Interviewer: The site on this ketosteroid isomerase-like protein from Tumebacillus mixes greasy side chains with acidic ones and stretches of strand backbone. How does a nanobody cover the nonpolar parts while satisfying the polar groups beside them?

Target sequence: MNKTLIAELNLFLKRYEDATNSHDFAQVAELIAEDAIYWFTDSSCEGIAAIRAYFDQGWATVKEEVYSIRGVRWIAQSDTVSTCTYEFYWQGYIEGVLCEGGGRGTNVLVKQGGRWQIIHEHLSIEQK

Starting nanobody: EVQLVESGGGLVQAGGSLRLSCVASGITLDNNPLAWYRQPPGNERDWVATINGDSTGYADSVKGRFTVSRDNAKNTLYLQMNSLEPEDTATYYCWDINRWIWGQGTLVTVSS

Modelled complex:
């Protein structure tokens, strides 16, 4: 087990969580590859422009959104490519009603120029 | 397979009524927040109504004319639309908010 690599990857995910909670896509964009592919639970987005539009609409819909990542497992890792699974949770206000949800995620990361970036995120919801 | 399926849309004259249904399969609609949204042609989706437990909320443009309700035994969300106006023309979507699951929509066209 490479403890230094895992610590670095966990710090990356914490940065991603924090960027998401800033509700400012400019911060999220620093962590995503320009040609990343996101499979959200209700939409497929290819490229950073589509991903930005999805995040912006999510924040416009869910006011005061709080997003968290838990249960992270690094299922494959190297110095240049890594893959994790996790659980995600969100809560916030939609038309004044407190709502909450969550599911599972899989992210693929690559390291280029000394920086990790997400090239793929796949989210699914929990079935009852 | 999990899905929400809306029905009950169609062509109706101004002043008329329609009842939309949203039937869930693969999940149980429970006391979680459920909503109706609509997308007029060429526009963004707009909130219409929300039901959360026994509480309901409505957009100002539909208040007094539309009623949201739920029948847990039938696993169905309803939208009763009365006194329809041409401005109500839109594709109507149901949304299980906490699960982030949308239906495919049902088109309502209100003619003058």

Designer: The structures and binding outcomes here are all computed, with nothing measured. Numbering is sequential along each chain, without an antibody scheme. At the start, the binder's CDR3 meets target Trp90, Ile94, Cys99 and their surroundings, while CDR1 and CDR2 touch target Val97. Each candidate alters the working design, the best so far, and is compared with it.

Interviewer: We begin in CDR3 with Trp95→Leu + Ile97→Trp. Trp95 rests on target Thr61 and Ile94, and Ile97 on target Ile94 and Cys99. What happens?

Designer: Predicted binding is greatly reduced, and no reliable complex emerges. Swapping large and small side chains may spoil the fit around target Ile94, though either replacement could be responsible.

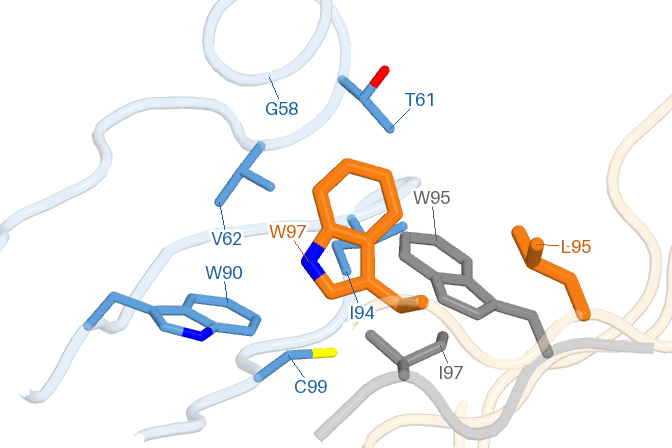
Trp95→Leu + Ile97→Trp near target Thr61, Trp90, Ile94 and Cys99, with old side chains gray, new ones orange and target residues blue. Throughout, dashed lines are the polar contacts of just the one model drawn; the text follows the consensus of the predictions, so the two can differ.

Interviewer: What about Pro33→His + Ile97→Thr? Pro33, in CDR1, lies against target Val97 and Cys99, next to Ile97's patch.

Designer: It ranks far lower, with no dependable placement. Both replacements bring polar groups to a nonpolar surface, which plausibly costs packing.

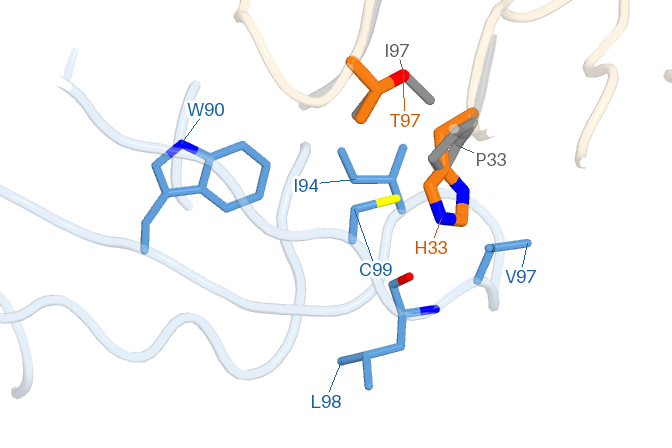
Pro33→His + Ile97→Thr beside target Ile94, Val97 and Cys99.

Interviewer: In CDR2, Thr50 grazes target Val97 and Asn52 sits against it. How does Thr50→Gly + Asn52→Ala fare?

Designer: It is predicted to bind much more weakly, and its position is uncertain. Trimming both side chains may uncover the valine, and glycine may loosen the binder's strand.

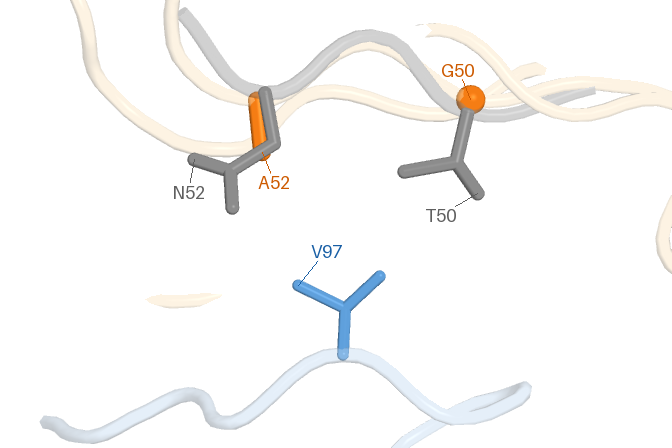
Thr50→Gly + Asn52→Ala near target Val97, overlaid on the earlier pose.

Interviewer: Asp30, in CDR1, has no steady contact with the target. What does Asp30→Arg do?

Designer: Predicted binding is sharply reduced, without a credible pose. The replacement reverses a charge, but the contacts don't explain the loss.

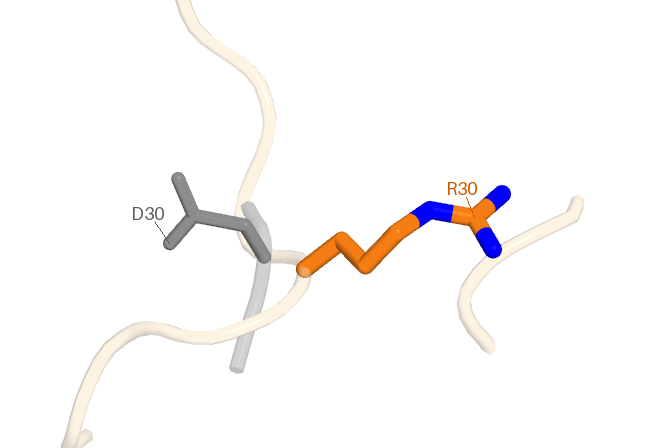
Asp30→Arg, with no target residue close enough to show.

Interviewer: And Pro33→Ile, changing the ring that touches target Val97 and Cys99?

Designer: That ranks higher and becomes the working design. Ile33 packs against target Cys99 alone. Elsewhere, binder Ile97 gains target Trp90, and binder Val2 and Arg99 take over from Ile101 on target Ile125, while binder Asn98 loses its packing against target Glu100. A branched hydrocarbon may suit the cysteine and let the loops settle differently.

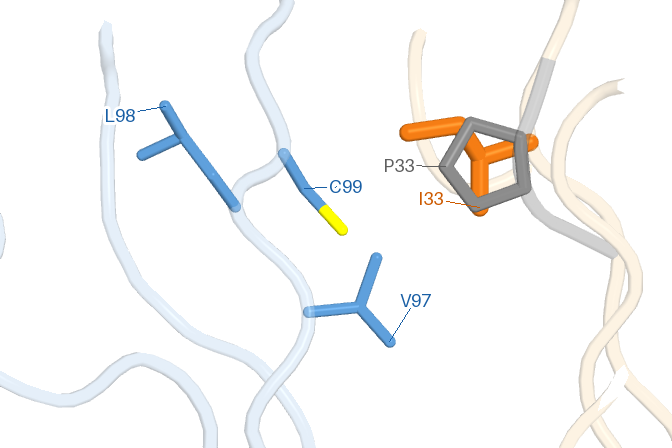
Pro33→Ile beside target Val97, Leu98 and Cys99.

Interviewer: From there, consider Ile33→Leu + Asn52→Thr. Ile33 touches target Cys99, and Asn52 now only brushes target Val97 and Leu98.

Designer: The pair ranks far lower. Leu33 still reaches the cysteine, but Thr52 has no steady partner, and binder Ile97 loses target Ile94, although binder Ile101 regains target Ile125. Disturbed central packing may be the cost, from either replacement.

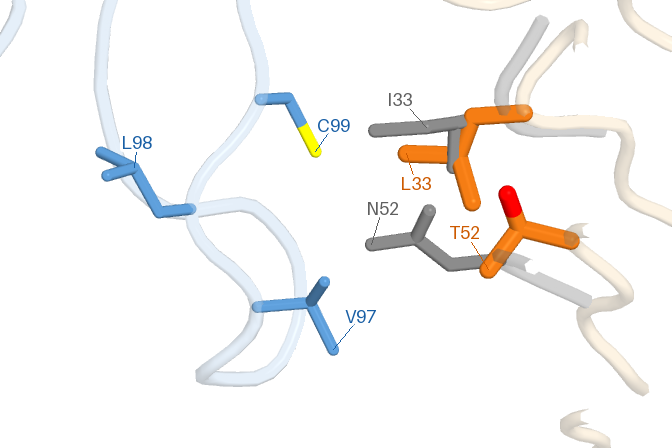
Ile33→Leu + Asn52→Thr near target Val97, Leu98 and Cys99.

Interviewer: Trp100, in CDR3, packs against target Asp42, Val62 and Trp90. It hydrogen-bonds to target Asp42 and Tyr54, and through its backbone to Thr41. What about Trp100→Gln?

Designer: Predicted binding is greatly reduced, and no trustworthy arrangement remains. Glutamine can donate hydrogen bonds, but probably cannot substitute for an indole that combines a donor with a broad, rigid face.

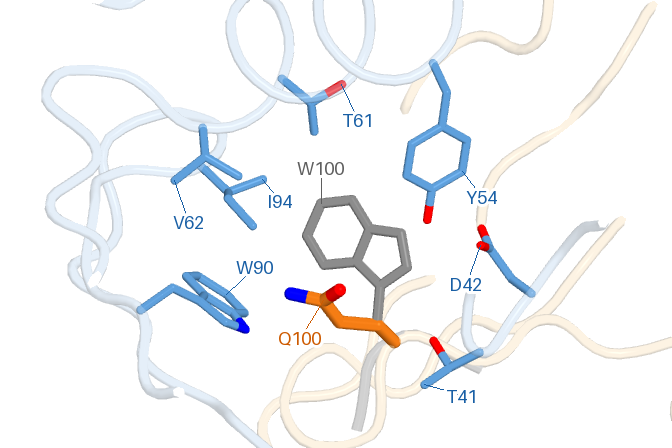
Trp100→Gln among target Asp42, Tyr54, Val62 and Trp90, overlaid on the earlier pose.

Interviewer: How about Trp95→Leu + Asn98→His? Trp95 covers target Thr61 and Ile94. Asn98 hydrogen-bonds to the backbone of target Glu100 and pairs backbone to backbone with target Gly102.

Designer: This one is predicted to bind far more weakly, with no convincing pose. Leucine covers less surface, and histidine may not reproduce the amide's bonding geometry. Their effects can't be separated here.

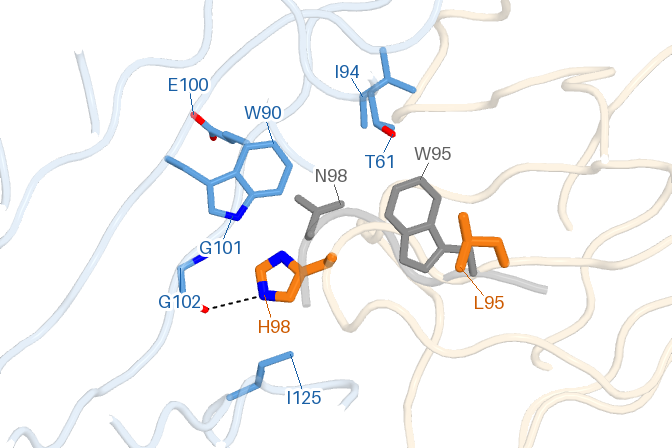
Trp95→Leu + Asn98→His near target Thr61, Ile94, Glu100 and Gly102.

Interviewer: Take Asn52→His + Ile101→Leu. Asn52 skims target Val97 and Leu98, and CDR3's Ile101 skims target Thr41 and Ile125.

Designer: It ranks much lower. His52 finds no steady contact. Leu101 packs against target Ile125, but binder Val2 loses that same partner. This exchange doesn't readily explain so large a drop.

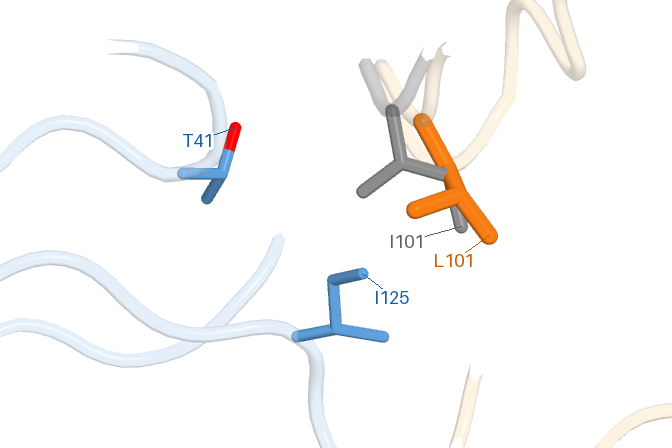
Ile101→Leu beside target Thr41 and Ile125.

Interviewer: What does Trp95→Asn do alone, where the ring meets target Thr61 and Ile94?

Designer: Predicted binding is heavily reduced, and the binder has no reliable placement. This isolates position 95, and suggests that a small polar amide cannot supply the nonpolar cover Ile94 needs.

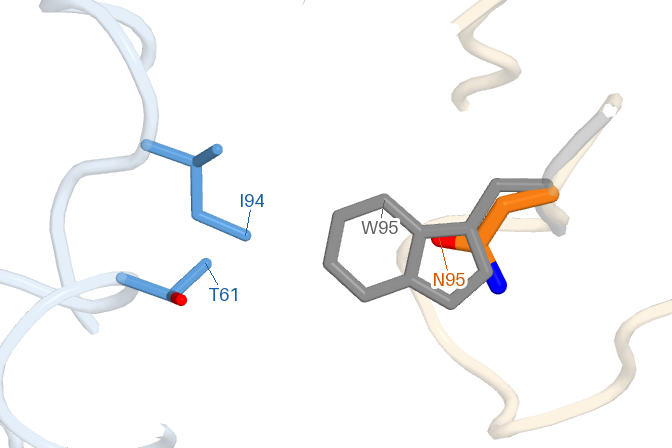
Trp95→Asn near target Thr61 and Ile94, overlaid on the earlier pose.

Interviewer: And Ile33→Trp, at the contact with target Cys99?

Designer: It ranks lower. Trp33 spreads over target Val97, Leu98 and Cys99, and binder Trp100 gains target Thr61, yet binder Ile97 loses target Ile94. That loss also accompanies the Leu33 candidate, so a wider footprint here may come at the expense of CDR3's fit.

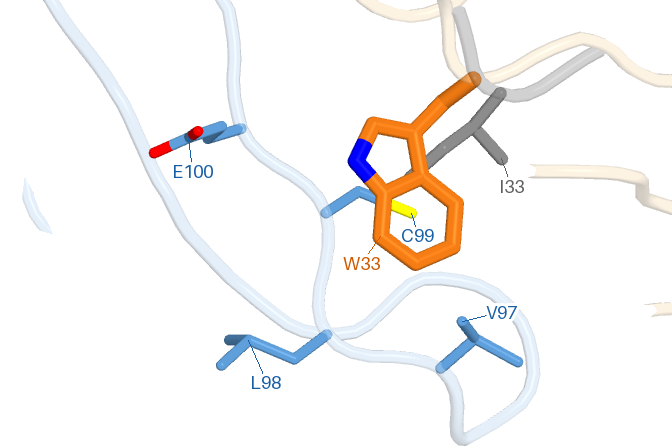
Ile33→Trp against target Val97, Leu98 and Cys99.

Interviewer: Neither Asn31 in CDR1 nor Gly57 in CDR2 touches the target steadily. What comes of Asn31→Gly + Gly57→Lys?

Designer: Predicted binding is improved, and both enter the working design. Gly31 makes no steady contact, while Lys57 hydrogen-bonds to the backbone of target Glu95, and binder Ile101 returns to target Ile125. A long, positive side chain plausibly suits that acidic loop, but Gly31 could contribute through loop shape.

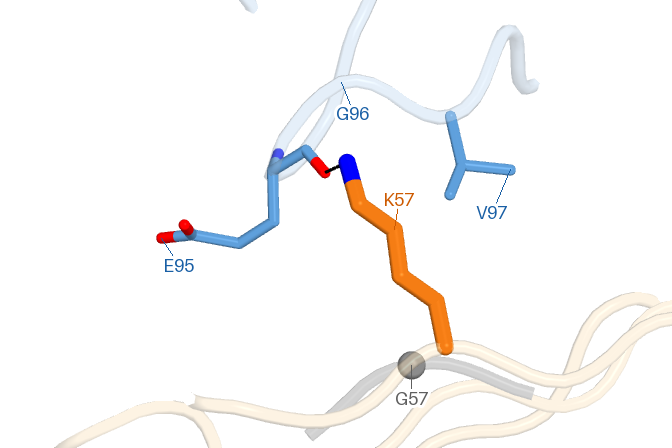
Gly57→Lys beside target Glu95, Gly96 and Val97.

Interviewer: Now Lys57→Gly + Trp95→Asp, changing the partner of target Glu95 and the ring over target Thr61 and Ile94?

Designer: It is predicted to bind much more weakly, with no dependable complex. Glycine cannot offer lysine's bond, and aspartate brings charge to a greasy patch. Since changing Trp95 alone is already costly, this says little about Lys57.

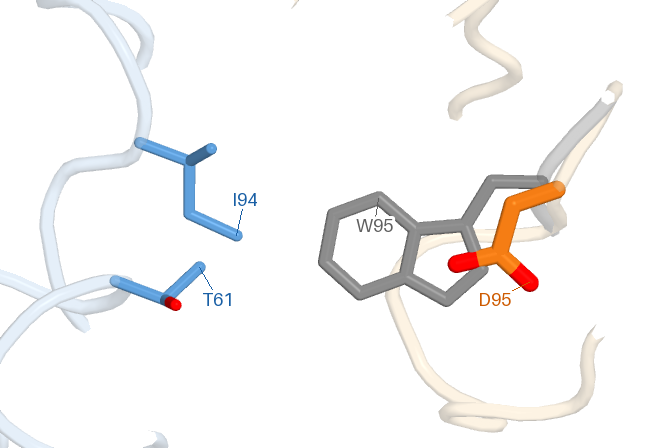
Trp95→Asp near target Thr61 and Ile94, overlaid on the earlier pose.

Interviewer: Ile97 nestles among target Trp90, Ile94 and Cys99. What about its isomer, Ile97→Leu?

Designer: The candidate ranks far lower. The modelled binder shifts to a different pose, where Leu97 touches target Ala7 and Leu11 and its backbone bonds to target Asn10. The original site seems to depend on isoleucine's branching near the backbone as well as its greasiness.

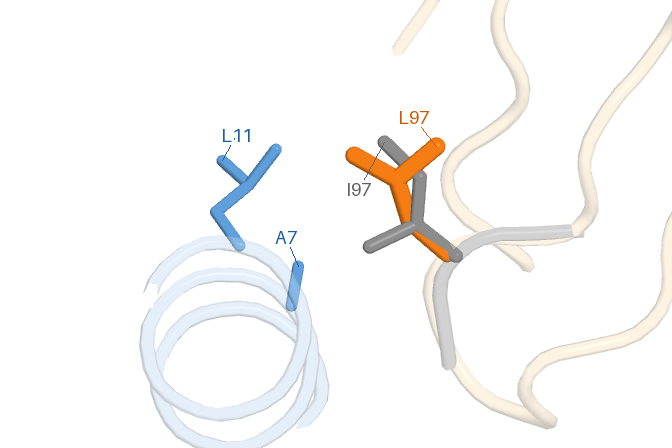
Ile97→Leu with target Ala7 and Leu11, the two binders superimposed.

Interviewer: Consider Thr50→Ser + Asn98→Leu. Thr50 lightly touches target Val97, and Asn98 bonds to the backbone of target Glu100.

Designer: Predicted binding is greatly reduced, and again the pose changes. Ser50 has no steady contact, while Leu98 lies against target Lys3, Ile6 and Ala7, with a backbone bond to Asn10. Leucine's side chain cannot hydrogen-bond, which may release the original strand, though Ser50 could share the blame.

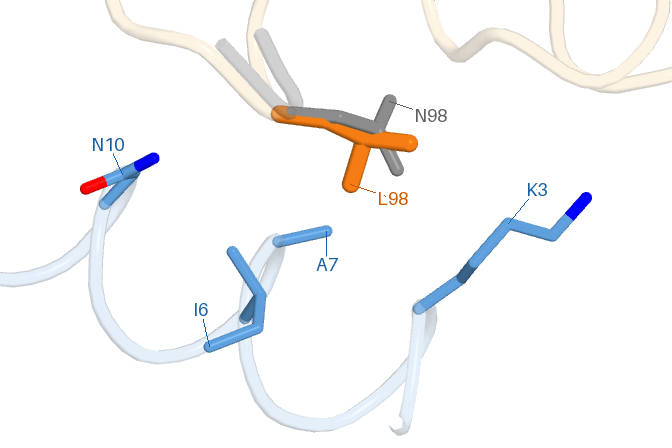
Thr50→Ser + Asn98→Leu at position 98, with target Lys3, Ile6, Ala7 and Asn10, the binders superimposed.

Interviewer: Arg99, in CDR3, leans on target Ile125. How does Arg99→Gly do?

Designer: It is predicted to bind more weakly. Gly99 makes a backbone bond to target Thr41, binder Ile101 packs against that threonine, and binder Val2 gains target Gln127. These apparently don't make up for losing arginine's packing, and glycine may leave the loop too flexible.

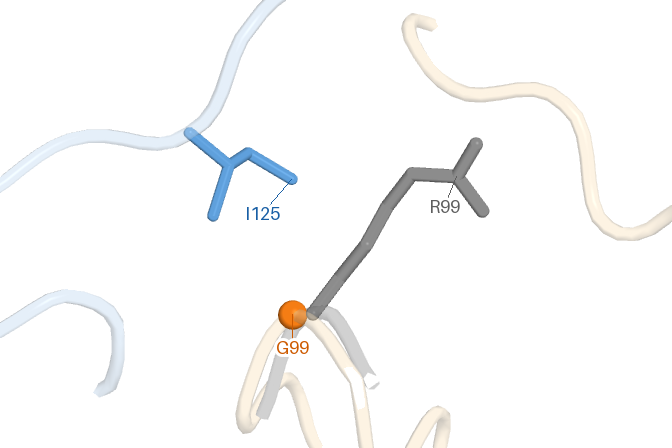
Arg99→Gly beside target Ile125.

Interviewer: What about Leu29→Phe + Asp30→Arg, in CDR1, where neither residue has a steady target contact?

Designer: The pair ranks higher and is carried forward. Neither new residue touches the target steadily, but binder Thr50 and Lys57 now pack against target Val97, while binder Ile101 loses target Ile125. The effect is presumably indirect. Asp30→Arg alone greatly reduces predicted binding in the starting design, so context matters, whether from Phe29 or the other replacements now present.

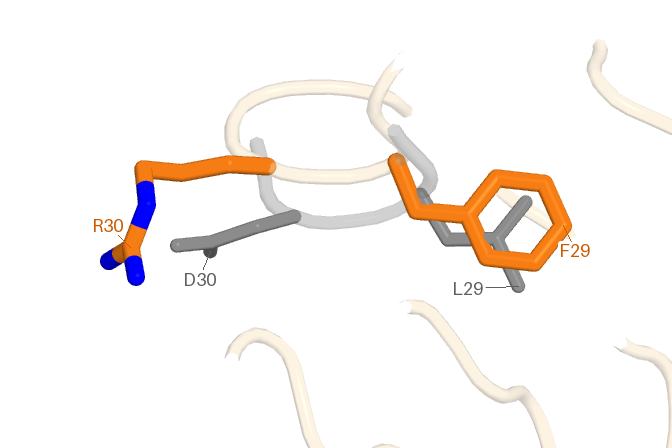
Leu29→Phe + Asp30→Arg, with no target residue near enough to draw.

Interviewer: With Thr50 resting on target Val97, what does Thr50→Trp give?

Designer: Predicted binding is reduced. Trp50 keeps Val97 and bonds to the backbone of target Glu95. Binder Ile33 and Asn52 also reach Val97, and binder Ile101 regains target Ile125. However, binder Lys57 leaves Val97, Arg99 leaves Ile125, and Asn98 loses its backbone pairing with target Gly102. The bulky ring may nudge CDR3 out of position.

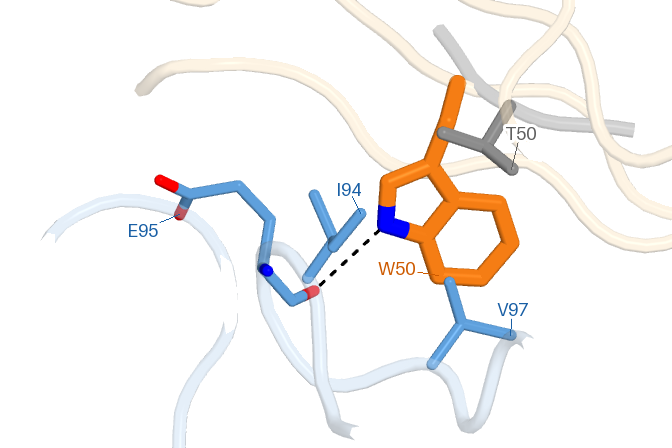
Thr50→Trp near target Ile94, Glu95 and Val97.

Interviewer: And Ile27→Arg + Arg99→Lys? Ile27, in CDR1, just reaches target Ile125, where Arg99 packs.

Designer: That ranks far lower. Arg27 touches target Gln127, and Lys99 and Ile101 pack against target Ile125. But binder Thr50 and Lys57 lose target Val97, and binder Asn98 loses its pairing with target Gly102. Either replacement might tilt the binder enough to weaken these distant contacts.

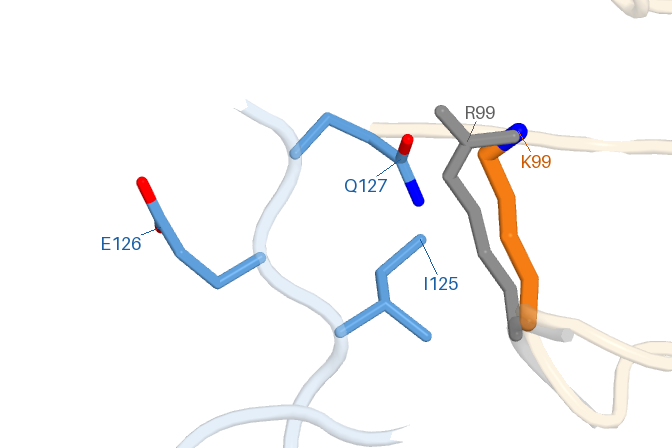
Arg99→Lys near target Ile125, Glu126 and Gln127.

Interviewer: Which design comes out best overall?

Designer: The one carrying Leu29→Phe + Asp30→Arg + Asn31→Gly + Pro33→Ile + Gly57→Lys. It ranks far higher than the start, and its interface is predicted with confidence.

Final sequence: EVQLVESGGGLVQAGGSLRLSCVASGITFRGNILAWYRQPPGNERDWVATINGDSTKYADSVKGRFTVSRDNAKNTLYLQMNSLEPEDTATYYCWDINRWIWGQGTLVTVSS

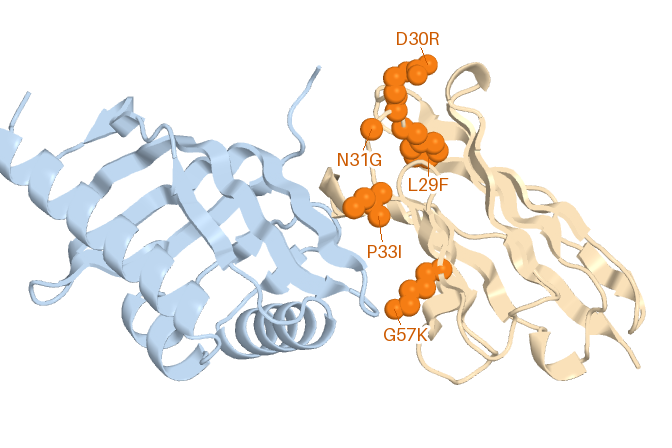
The whole final complex, target pale blue and binder pale orange, with side chains that differ from the start as orange spheres.

Interviewer: So what does this target want from a binder?

Designer: The predictions favor a closely fitted CDR3. Binder Trp95 supplies a broad ring for target Ile94, and Ile97 a branched hydrocarbon among target Trp90, Ile94 and Cys99. Binder Trp100 packs against target Thr61, Val62 and Trp90 while bonding to Thr41, Asp42 and Tyr54. A small amide at binder position 98 appears to suit the target's backbone at Glu100 and Gly102, and Arg99 joins framework Val2 on target Ile125.

Around that core, they favor isoleucine at binder position 33 for target Cys99, a compact Thr50 for target Val97, and probably Lys57 for target Glu95. Framework Trp47 and Trp102 rest against target Glu95 and Asp42, respectively. CDR1 residues away from the interface seem to matter too, and are best judged in combination.

They disfavor small polar substitutes for Trp95 or Trp100, even leucine for Ile97, glycine at 99, and tryptophan at 33 or 50, where added contacts come with losses in CDR3's predicted grip.